# Interface replacements in a nanobody against an ANTAR domain-containing protein

The target, an ANTAR domain-containing protein: MDPKEHRTEELTDEVLADEITLLGELMASAAAAGRPLTQAEVDQALGLADRADDVRERLDEHAVVERATGYIAETRGLDMSQARSVLRAAAAEAGVAEVDAAREVLKGPSLASREPRE

The starting nanobody, numbered sequentially along its chain: QVQLQESGGGLVQPGGSLRLSCAASGSISSTDILGWYRQTPGNQRELVATIIVGLVEFYADSLKGRFTISRENAENTVYLQMNSLKPEDTAIYYCKYVEVLSPDRTLDYWGQGTQVTVSS

Predicted complex (target, then binder):
Amino acid sequence: MDPKEHRTEELTDEVLADEITLLGELMASAAAAGRPLTQAEVDQALGLADRADDVRERLDEHAVVERATGYIAETRGLDMSQARSVLRAAAAEAGVAEVDAAREVLKGPSLASREPRE
Amino acid sequence: QVQLQESGGGLVQPGGSLRLSCAASGSISSTDILGWYRQTPGNQRELVATIIVGLVEFYADSLKGRFTISRENAENTVYLQMNSLKPEDTAIYYCKYVEVLSPDRTLDYWGQGTQVTVSS
């Protein structure tokens, strides 16, 4: 288990919930005041919207990594921990992010990477 | 435990082709990672291509389309087909085998290297 990975997911969920609440309060306050948002209020709202998109992207990437790990585990007869180790090592060897390696795994074997026919 | 022997290097003119071979002695797992790296004097080894048979291959971005990595089933041999060779491809090419033990623990095995020289 990777403590960094677990901590990151926890922080992302909590930060998103707090920021969505703050965004709603800022927009309600500006509307109640009947005035345009200040530059600080606009900057805050844009930051929250960007973070919500970032959180959604990270959740989607996590799902991709989980699917690739399951595919490796199934096709190679590995447990999930072993399959994750293979995926991480492949990403490290290729010098790419783990999610990018996962995407390549999920595309399926190319002609060059296919197991030769028996 | 695992020993790697590269072959197929040599002198070739620009635009030519070479096929490198890497024969592994011993038993290698279908889940292990095989690859090719290259090195010029005074520089670190750089990735050329890496493969997990039946799953995925990766290439250095600048080499896509010219180089192809492949593995023959059951013969423990990995190939690197190099086409449209350029003088900047001149290097020692190393075969690498990575045994995956756990998520942050691998064992690397290297061959002795084979020289590829692309010269006009």
């Amino acid at each position: 288990m990777d403590p960094k990975e677990h901590r990151t997911e926890e922080l992302t969920d909590e930060v998103l919930a707090d920021e969505i609440t703050l965004l709603g309060e800022l927009m309600a306050s500006a509307a109640a005041a009947g005035r345009p948002l200040t530059q600080a209020e606009v900057d805050q709202a844009l930051g929250l919207a960007d973070r919500a998109d970032d959180v959604r992207e990270r959740l989607d990437e996590h799902a991709v990594v989980e699917r690739a790990t399951g595919y490796i585990a199934e096709t190679r007869g590995l447990d999930m921990s072993q399959a994750r180790s293979v995926l991480r090592a492949a990403a490290a060897e290729a010098g790419v992010a783990e999610v990018d390696a996962a995407r390549e795994v999920l595309k399926g074997p190319s002609l060059a990477s296919r197991e030769p026919r028996e | 435990q695992v020993q790697l022997q590269e072959s197929g290097g040599g002198l070739v003119q620009p635009g030519g082709s070479l096929r490198l071979s890497c024969a592994a002695s011993g038993s290698i797992s279908s889940t292990d990672i095989l690859g090719w790296y290259r090195q010029t004097p005074g520089n670190q080894r750089e990735l050329v291509a890496t493969i997990i048979v039946g799953l995925v291959e990766f290439y250095a971005d600048s080499l896509k389309g010219r180089f192809t990595i492949s593995r023959e089933n059951a013969e423990n041999t990995v190939y690197l087909q190099m086409n449209s060779l350029k003088p900047e491809d001149t290097a020692i090419y190393y075969c690498k085998y990575v045994e995956v033990l756990s998520p942050d623990r691998t064992l690397d095995y290297w061959g002795q290297g084979t020289q590829v020289t692309v010269s006009s």

All structures and changes in binding were predicted by computation, and none was checked by experiment.

## CDR2 and the flanking loops

The first mutant combined T50Y and F58Y in the binder's CDR2. T50 had rested on target A94, and F58 on target A94, A101 and E104. Binding was predicted to weaken relative to the starting design, which remained the parent. Y50 gained a hydrogen bond to the backbone of target A90, but Y58 lost A101 and binder I52 lost A90, suggesting that the added bulk disturbed packing against these alanines.

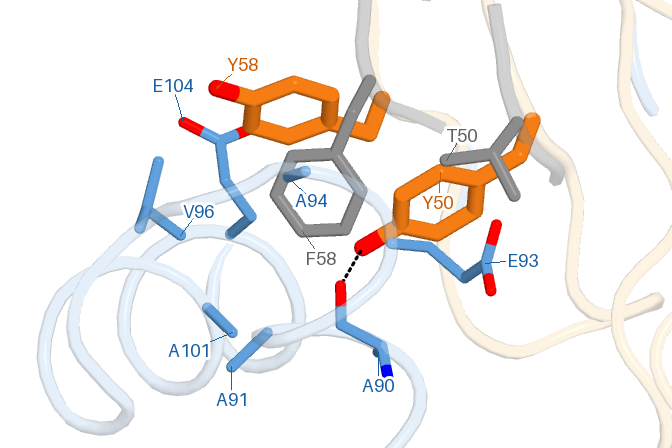
T50Y and F58Y near target A90, A94 and A101, with old side chains gray, new ones orange and target residues blue. Only one of the repeated predictions is pictured each time, with dashes for its possible hydrogen bonds; the description keeps to bonds found in a majority of the models.

I52G removed a side chain that lay against target A90, while F58L replaced the ring over A94, A101 and E104. Carrying both, the nanobody was predicted to bind more weakly than the parent. It could not be placed reliably, so lost hydrophobic packing is only a plausible explanation.

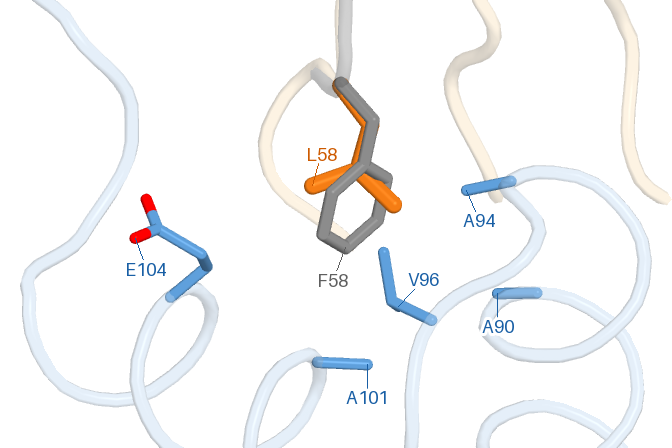
F58L beside target A94, A101 and E104.

L55I altered a leucine touching target Y71, I72 and R76, and E57I replaced a glutamate hydrogen-bonded to target S110 and S113. The pair appeared to leave modelled binding about the same and was not retained. I55 exchanged I72 for T75, and I57 found no stable partner. New packing of binder V53 on target R76 and V86 may have offset the lost hydrogen bonds.

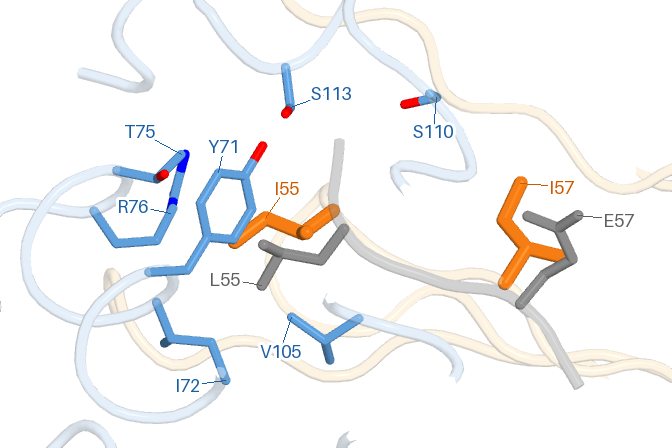
L55I and E57I with target Y71, T75, R76 and S110.

Binder S30, in CDR1, had a backbone hydrogen bond with target R76. S30W was paired with F58A, which cut the ring on target A94, A101 and E104 back to a methyl group. The computed verdict was a severely impaired binder. No dependable structure emerged, and either tryptophan's bulk or the missing ring could have been responsible.

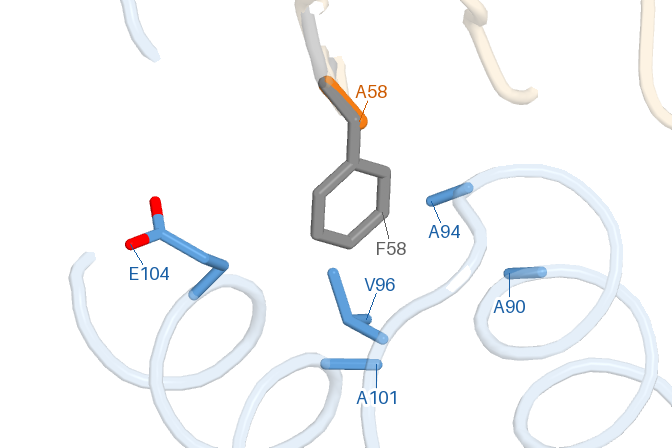
F58A laid onto the parent's pose, near target A94, A101 and E104.

S30Y and T50R enlarged the small residues that met target R76 and A94, respectively. With these replacements, the modelled complex seemed far more loosely bound. Its geometry was uncertain, though crowding at either site was a possible cause.

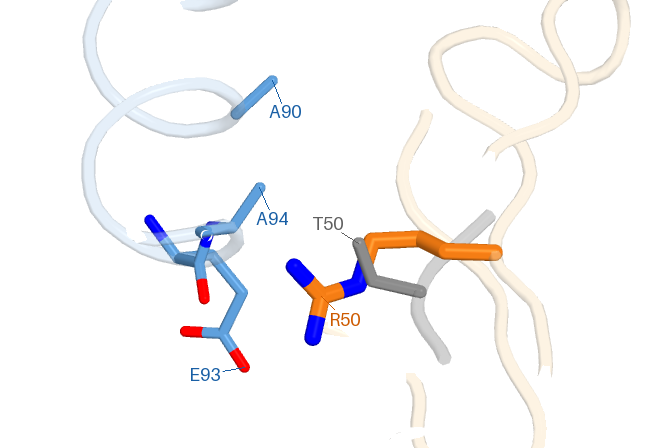
T50R beside target A90, E93 and A94.

V56P changed a valine lying on target E104 and V105, and F58L again removed the neighbouring ring. The prediction was for greatly weakened binding, without a trustworthy pose. Proline restricts the backbone and may have distorted CDR2, adding to any cost of the leucine.

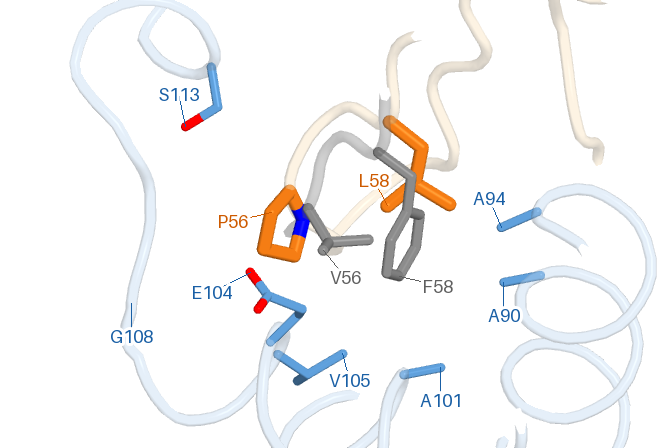
V56P and F58L near target A101, E104 and V105.

G54W added an indole where glycine had only grazed target R76, and V56T introduced a hydroxyl beside target E104 and V105. This mutant was expected to bind much like the parent, which was kept. W54 lay against R76, and T56 preserved the valine's contacts, probably because the two side chains share a branched shape.

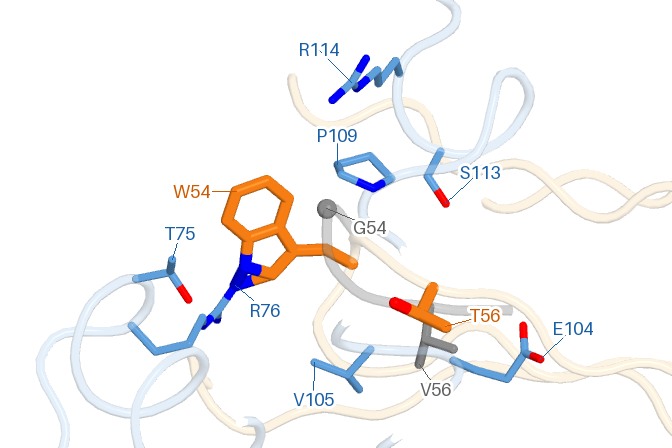
G54W and V56T with target R76, E104 and V105.

I52R replaced the isoleucine on target A90, and P103L the CDR3 proline on target S85. Together they appeared to impair predicted binding severely. No clear binding mode was obtained, but a long, charged arginine would plausibly fit poorly in a largely nonpolar site.

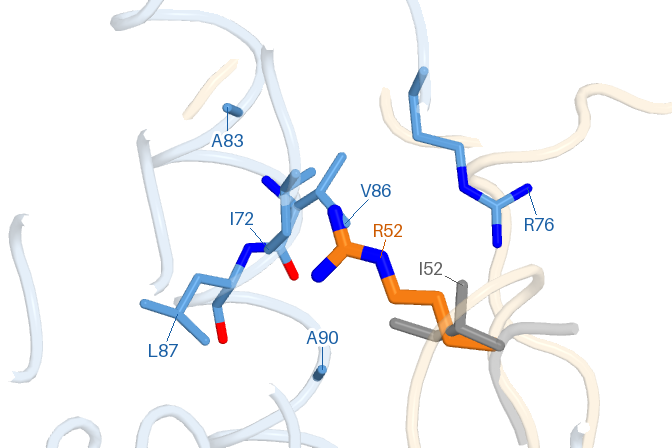
I52R laid onto the parent's pose, among target I72, R76, V86 and A90.

L55T and V100Q put polar groups in place of side chains touching target Y71, I72 and R76, and target S85 and A89, respectively. The mutant was computed to be a poorer binder. Its placement was unresolved; reduced hydrophobic contact at either site may have contributed.

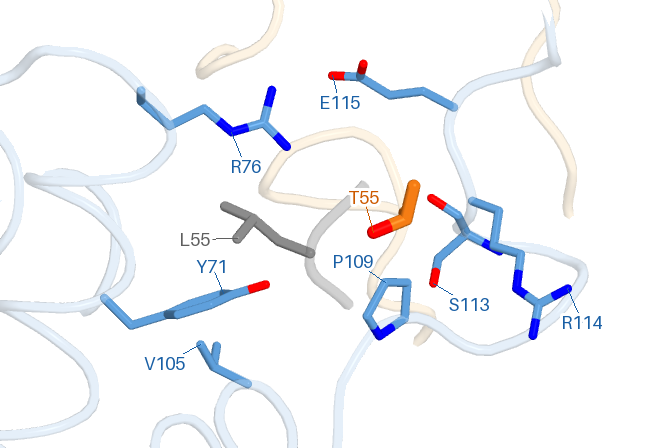
L55T superimposed on the parent's pose, near target Y71, R76 and V105.

I52V shortened the side chain on target A90, and G54K replaced the glycine at the edge of target R76. With both, the complex was predicted to be more tightly bound, and this mutant became the parent. The binder shifted, with V52 meeting target I72 and V86 and taking over from V53 a backbone hydrogen bond with R76. Binder D32 gained a salt bridge and a backbone hydrogen bond with R76, and T31 reached target Q82. Since K54 only brushed target Y71, the gain may have come from this repositioning, although neither replacement was tested alone.

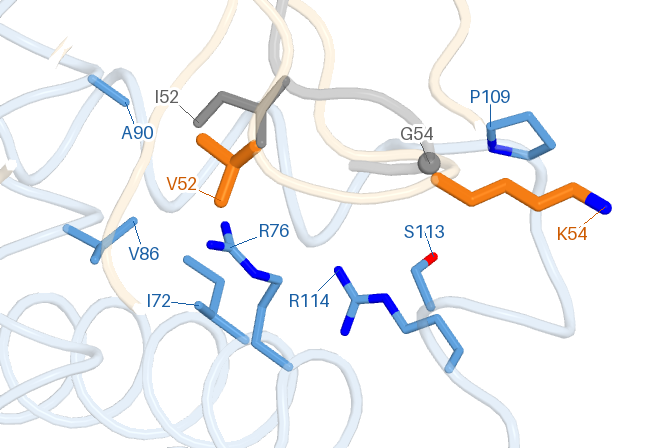
I52V and G54K with target I72, R76, V86 and A90.

## The helical surface around target V86 and V105

In the new parent, T31 touched target L78, Q82 and V86, while F58 still covered A94, A101 and E104. For T31I with F58M, the prediction was much weaker binding. The pose moved, I31 made only glancing contact, and binder D32 and V52 lost their backbone hydrogen bonds with target R76. M58 kept the ring's partners, so the cost may have lain around R76, whichever replacement caused the movement.

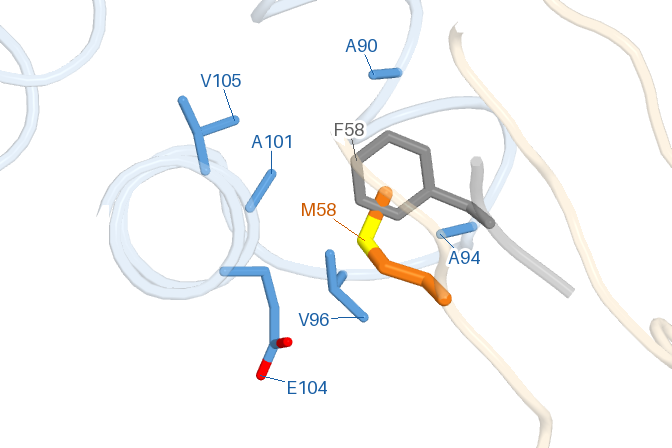
F58M against target A90, A94, A101 and E104.

V52L lengthened the residue on target I72 and V86, and F58N put an amide in place of the ring on A94, A101 and E104. Carrying these, the nanobody was expected to be a far weaker binder. No reliable pose was found, but asparagine is probably a poor partner for an alanine-rich surface.

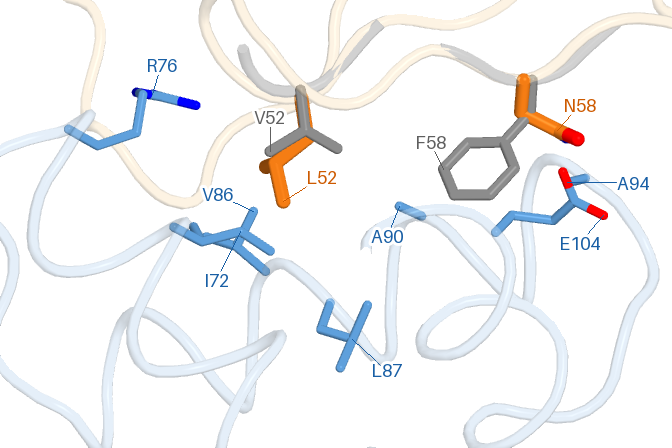
V52L and F58N laid onto the parent's pose, near target I72, V86, A94 and E104.

S30V changed the serine bonded to target R76, and F58Y added a hydroxyl to the ring by target A101. The combination appeared to reduce computed binding sharply and left the arrangement uncertain. Both mutants containing Y58 had thus lost ground, hinting that even this small addition was unwelcome.

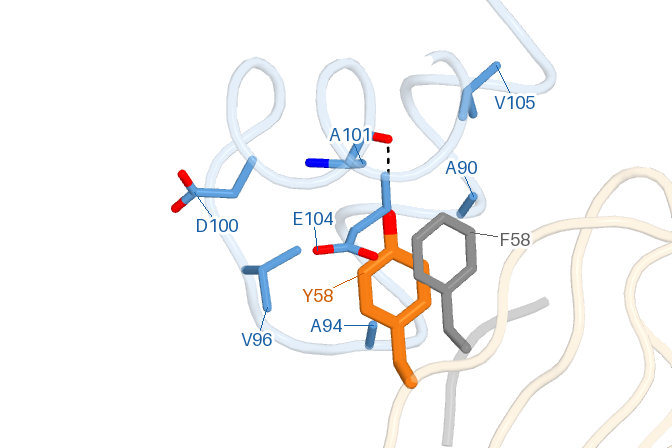
F58Y near target A94, V96, A101 and E104.

V52L, at the contact with target I72 and V86, was next combined with K54G, which removed the lysine skimming target Y71. The predicted verdict was an impaired binder. L52 kept V86 but lost I72 and the backbone bond with R76, while binder S30 and T31 also lost contacts. This partial return towards the starting arrangement suggested that V52 and K54 together seated CDR1 better.

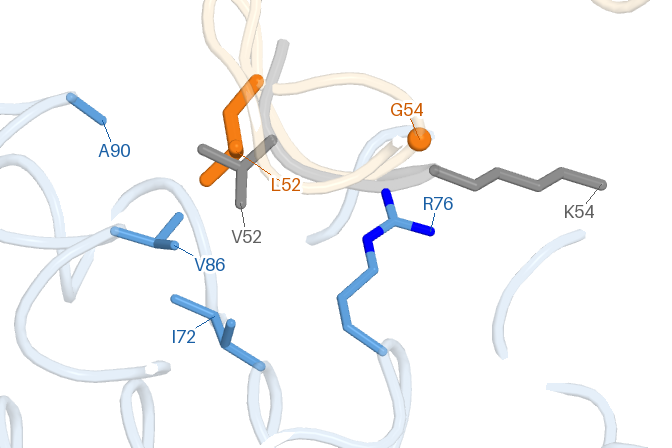
V52L and K54G with target I72, R76, V86 and A90.

T31I and I33K altered CDR1 residues resting on target L78, Q82 and V86, and on V86, A89 and A90, respectively. With them, the modelled complex seemed much looser, and its structure was in doubt. Burying lysine's charge against a nonpolar helix face would probably be costly, although T31I may have shared the blame.

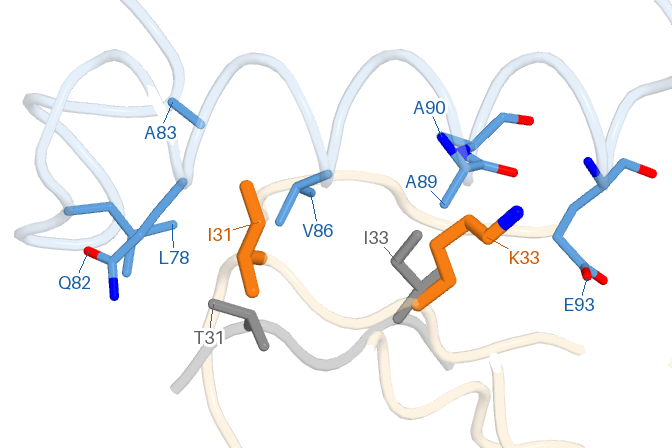
T31I and I33K laid onto the parent's pose, beside target L78, V86, A89 and A90.

V56R replaced a valine now touching target Y71 and V105, while binder D104Q changed a CDR3 residue with no consistent partner. Binding was predicted to fall steeply. R56 formed a salt bridge with target E104 and hydrogen bonds to the backbones of E104 and G108. However, the binder shifted, losing the backbone bond from D32 to target R76 and CDR1 packing on Q82 and V86. The attractive local bonds apparently did not repay that displacement.

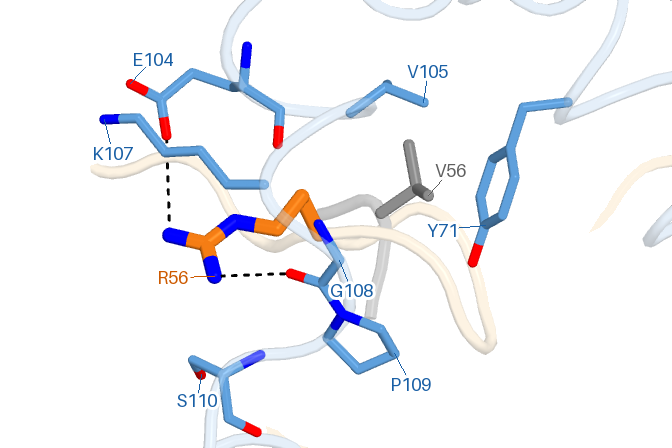
V56R beside target E104, V105 and G108.

## CDR2 edges and the region of target R76

T50N and K54L changed residues in only light contact with target E93 and Y71, respectively. Carrying both, the nanobody was predicted to bind far more weakly. N50 remained marginal and L54 had no lasting contact, so the contacts did not explain the loss.

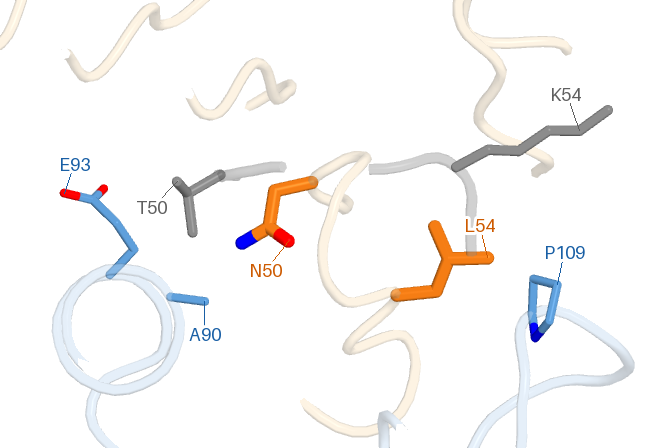
T50N and K54L with target A90, E93 and P109.

D32Q neutralised the aspartate paired with target R76, and V53T made the valine on target T75 and R76 more polar. The replacements appeared to impair modelled binding. Q32 retained the backbone hydrogen bond but not the salt bridge, and T53 made only faint contact, suggesting a looser hold on R76.

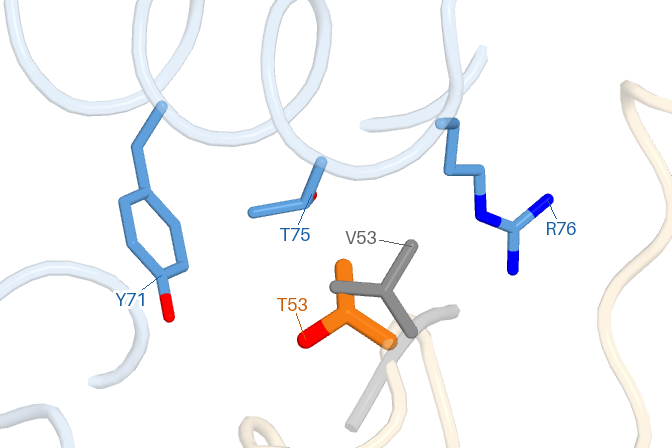
V53T near target Y71, T75 and R76.

V53E placed an acid where valine had met target T75 and R76, and L55I changed a leucine that now merely skirted target Y71, G108 and A112. The computed verdict was an improved binder, and both replacements were kept. I55 nestled against target Y71, I72, T75, R76 and V105, whereas E53 scarcely reached R76. This packing may have outweighed the loss of some CDR1 contacts. L55I had brought no gain alongside E57I in the starting design, however, so any benefit probably depended on its neighbours.

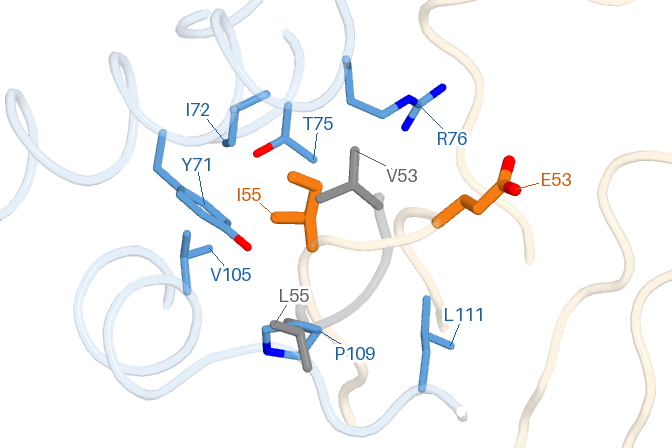
V53E and L55I with target Y71, I72, T75, R76 and V105.

## The interface as a whole

The best design carried I52V, V53E, G54K and L55I, and was predicted to bind far better than the starting nanobody, with a confidently modelled interface.

Its sequence was: QVQLQESGGGLVQPGGSLRLSCAASGSISSTDILGWYRQTPGNQRELVATIVEKIVEFYADSLKGRFTISRENAENTVYLQMNSLKPEDTAIYYCKYVEVLSPDRTLDYWGQGTQVTVSS

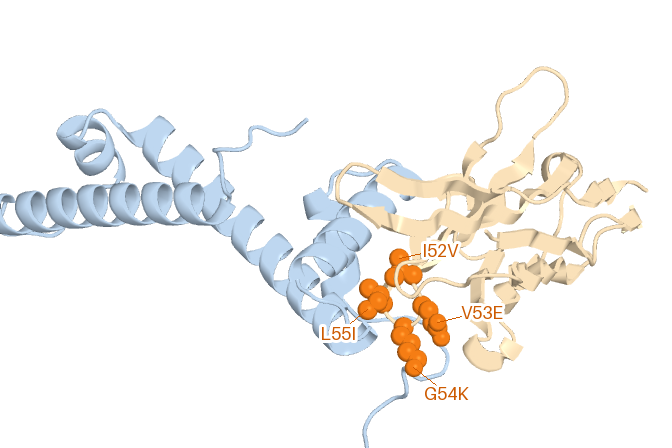
The final complex, with the target pale blue, the binder pale orange and side chains differing from the start as orange spheres.

The predictions favoured compact hydrophobic side chains against the target's helices: binder V52 on V86, I55 among Y71, I72 and V105, I33 and V100 around A89, and a valine-sized residue at position 56. Phenylalanine seemed best kept at 58, over target A94, A101 and E104, since every mutant that replaced it fared worse. Polar anchors completed the interface, with binder S30 and D32 holding target R76, and Y37 and K96 holding target E93. Binder position 54 accepted lysine or tryptophan, and 53 accepted glutamate.

Because replacements came in pairs, preferences at single positions remain inferences. The predictions argued against enlarging binder S30 or T50, placing isoleucine at 31, putting charge at 33, 52 or 56, and removing the acid at 32. They also disfavoured new bonds that came at the expense of the overall fit.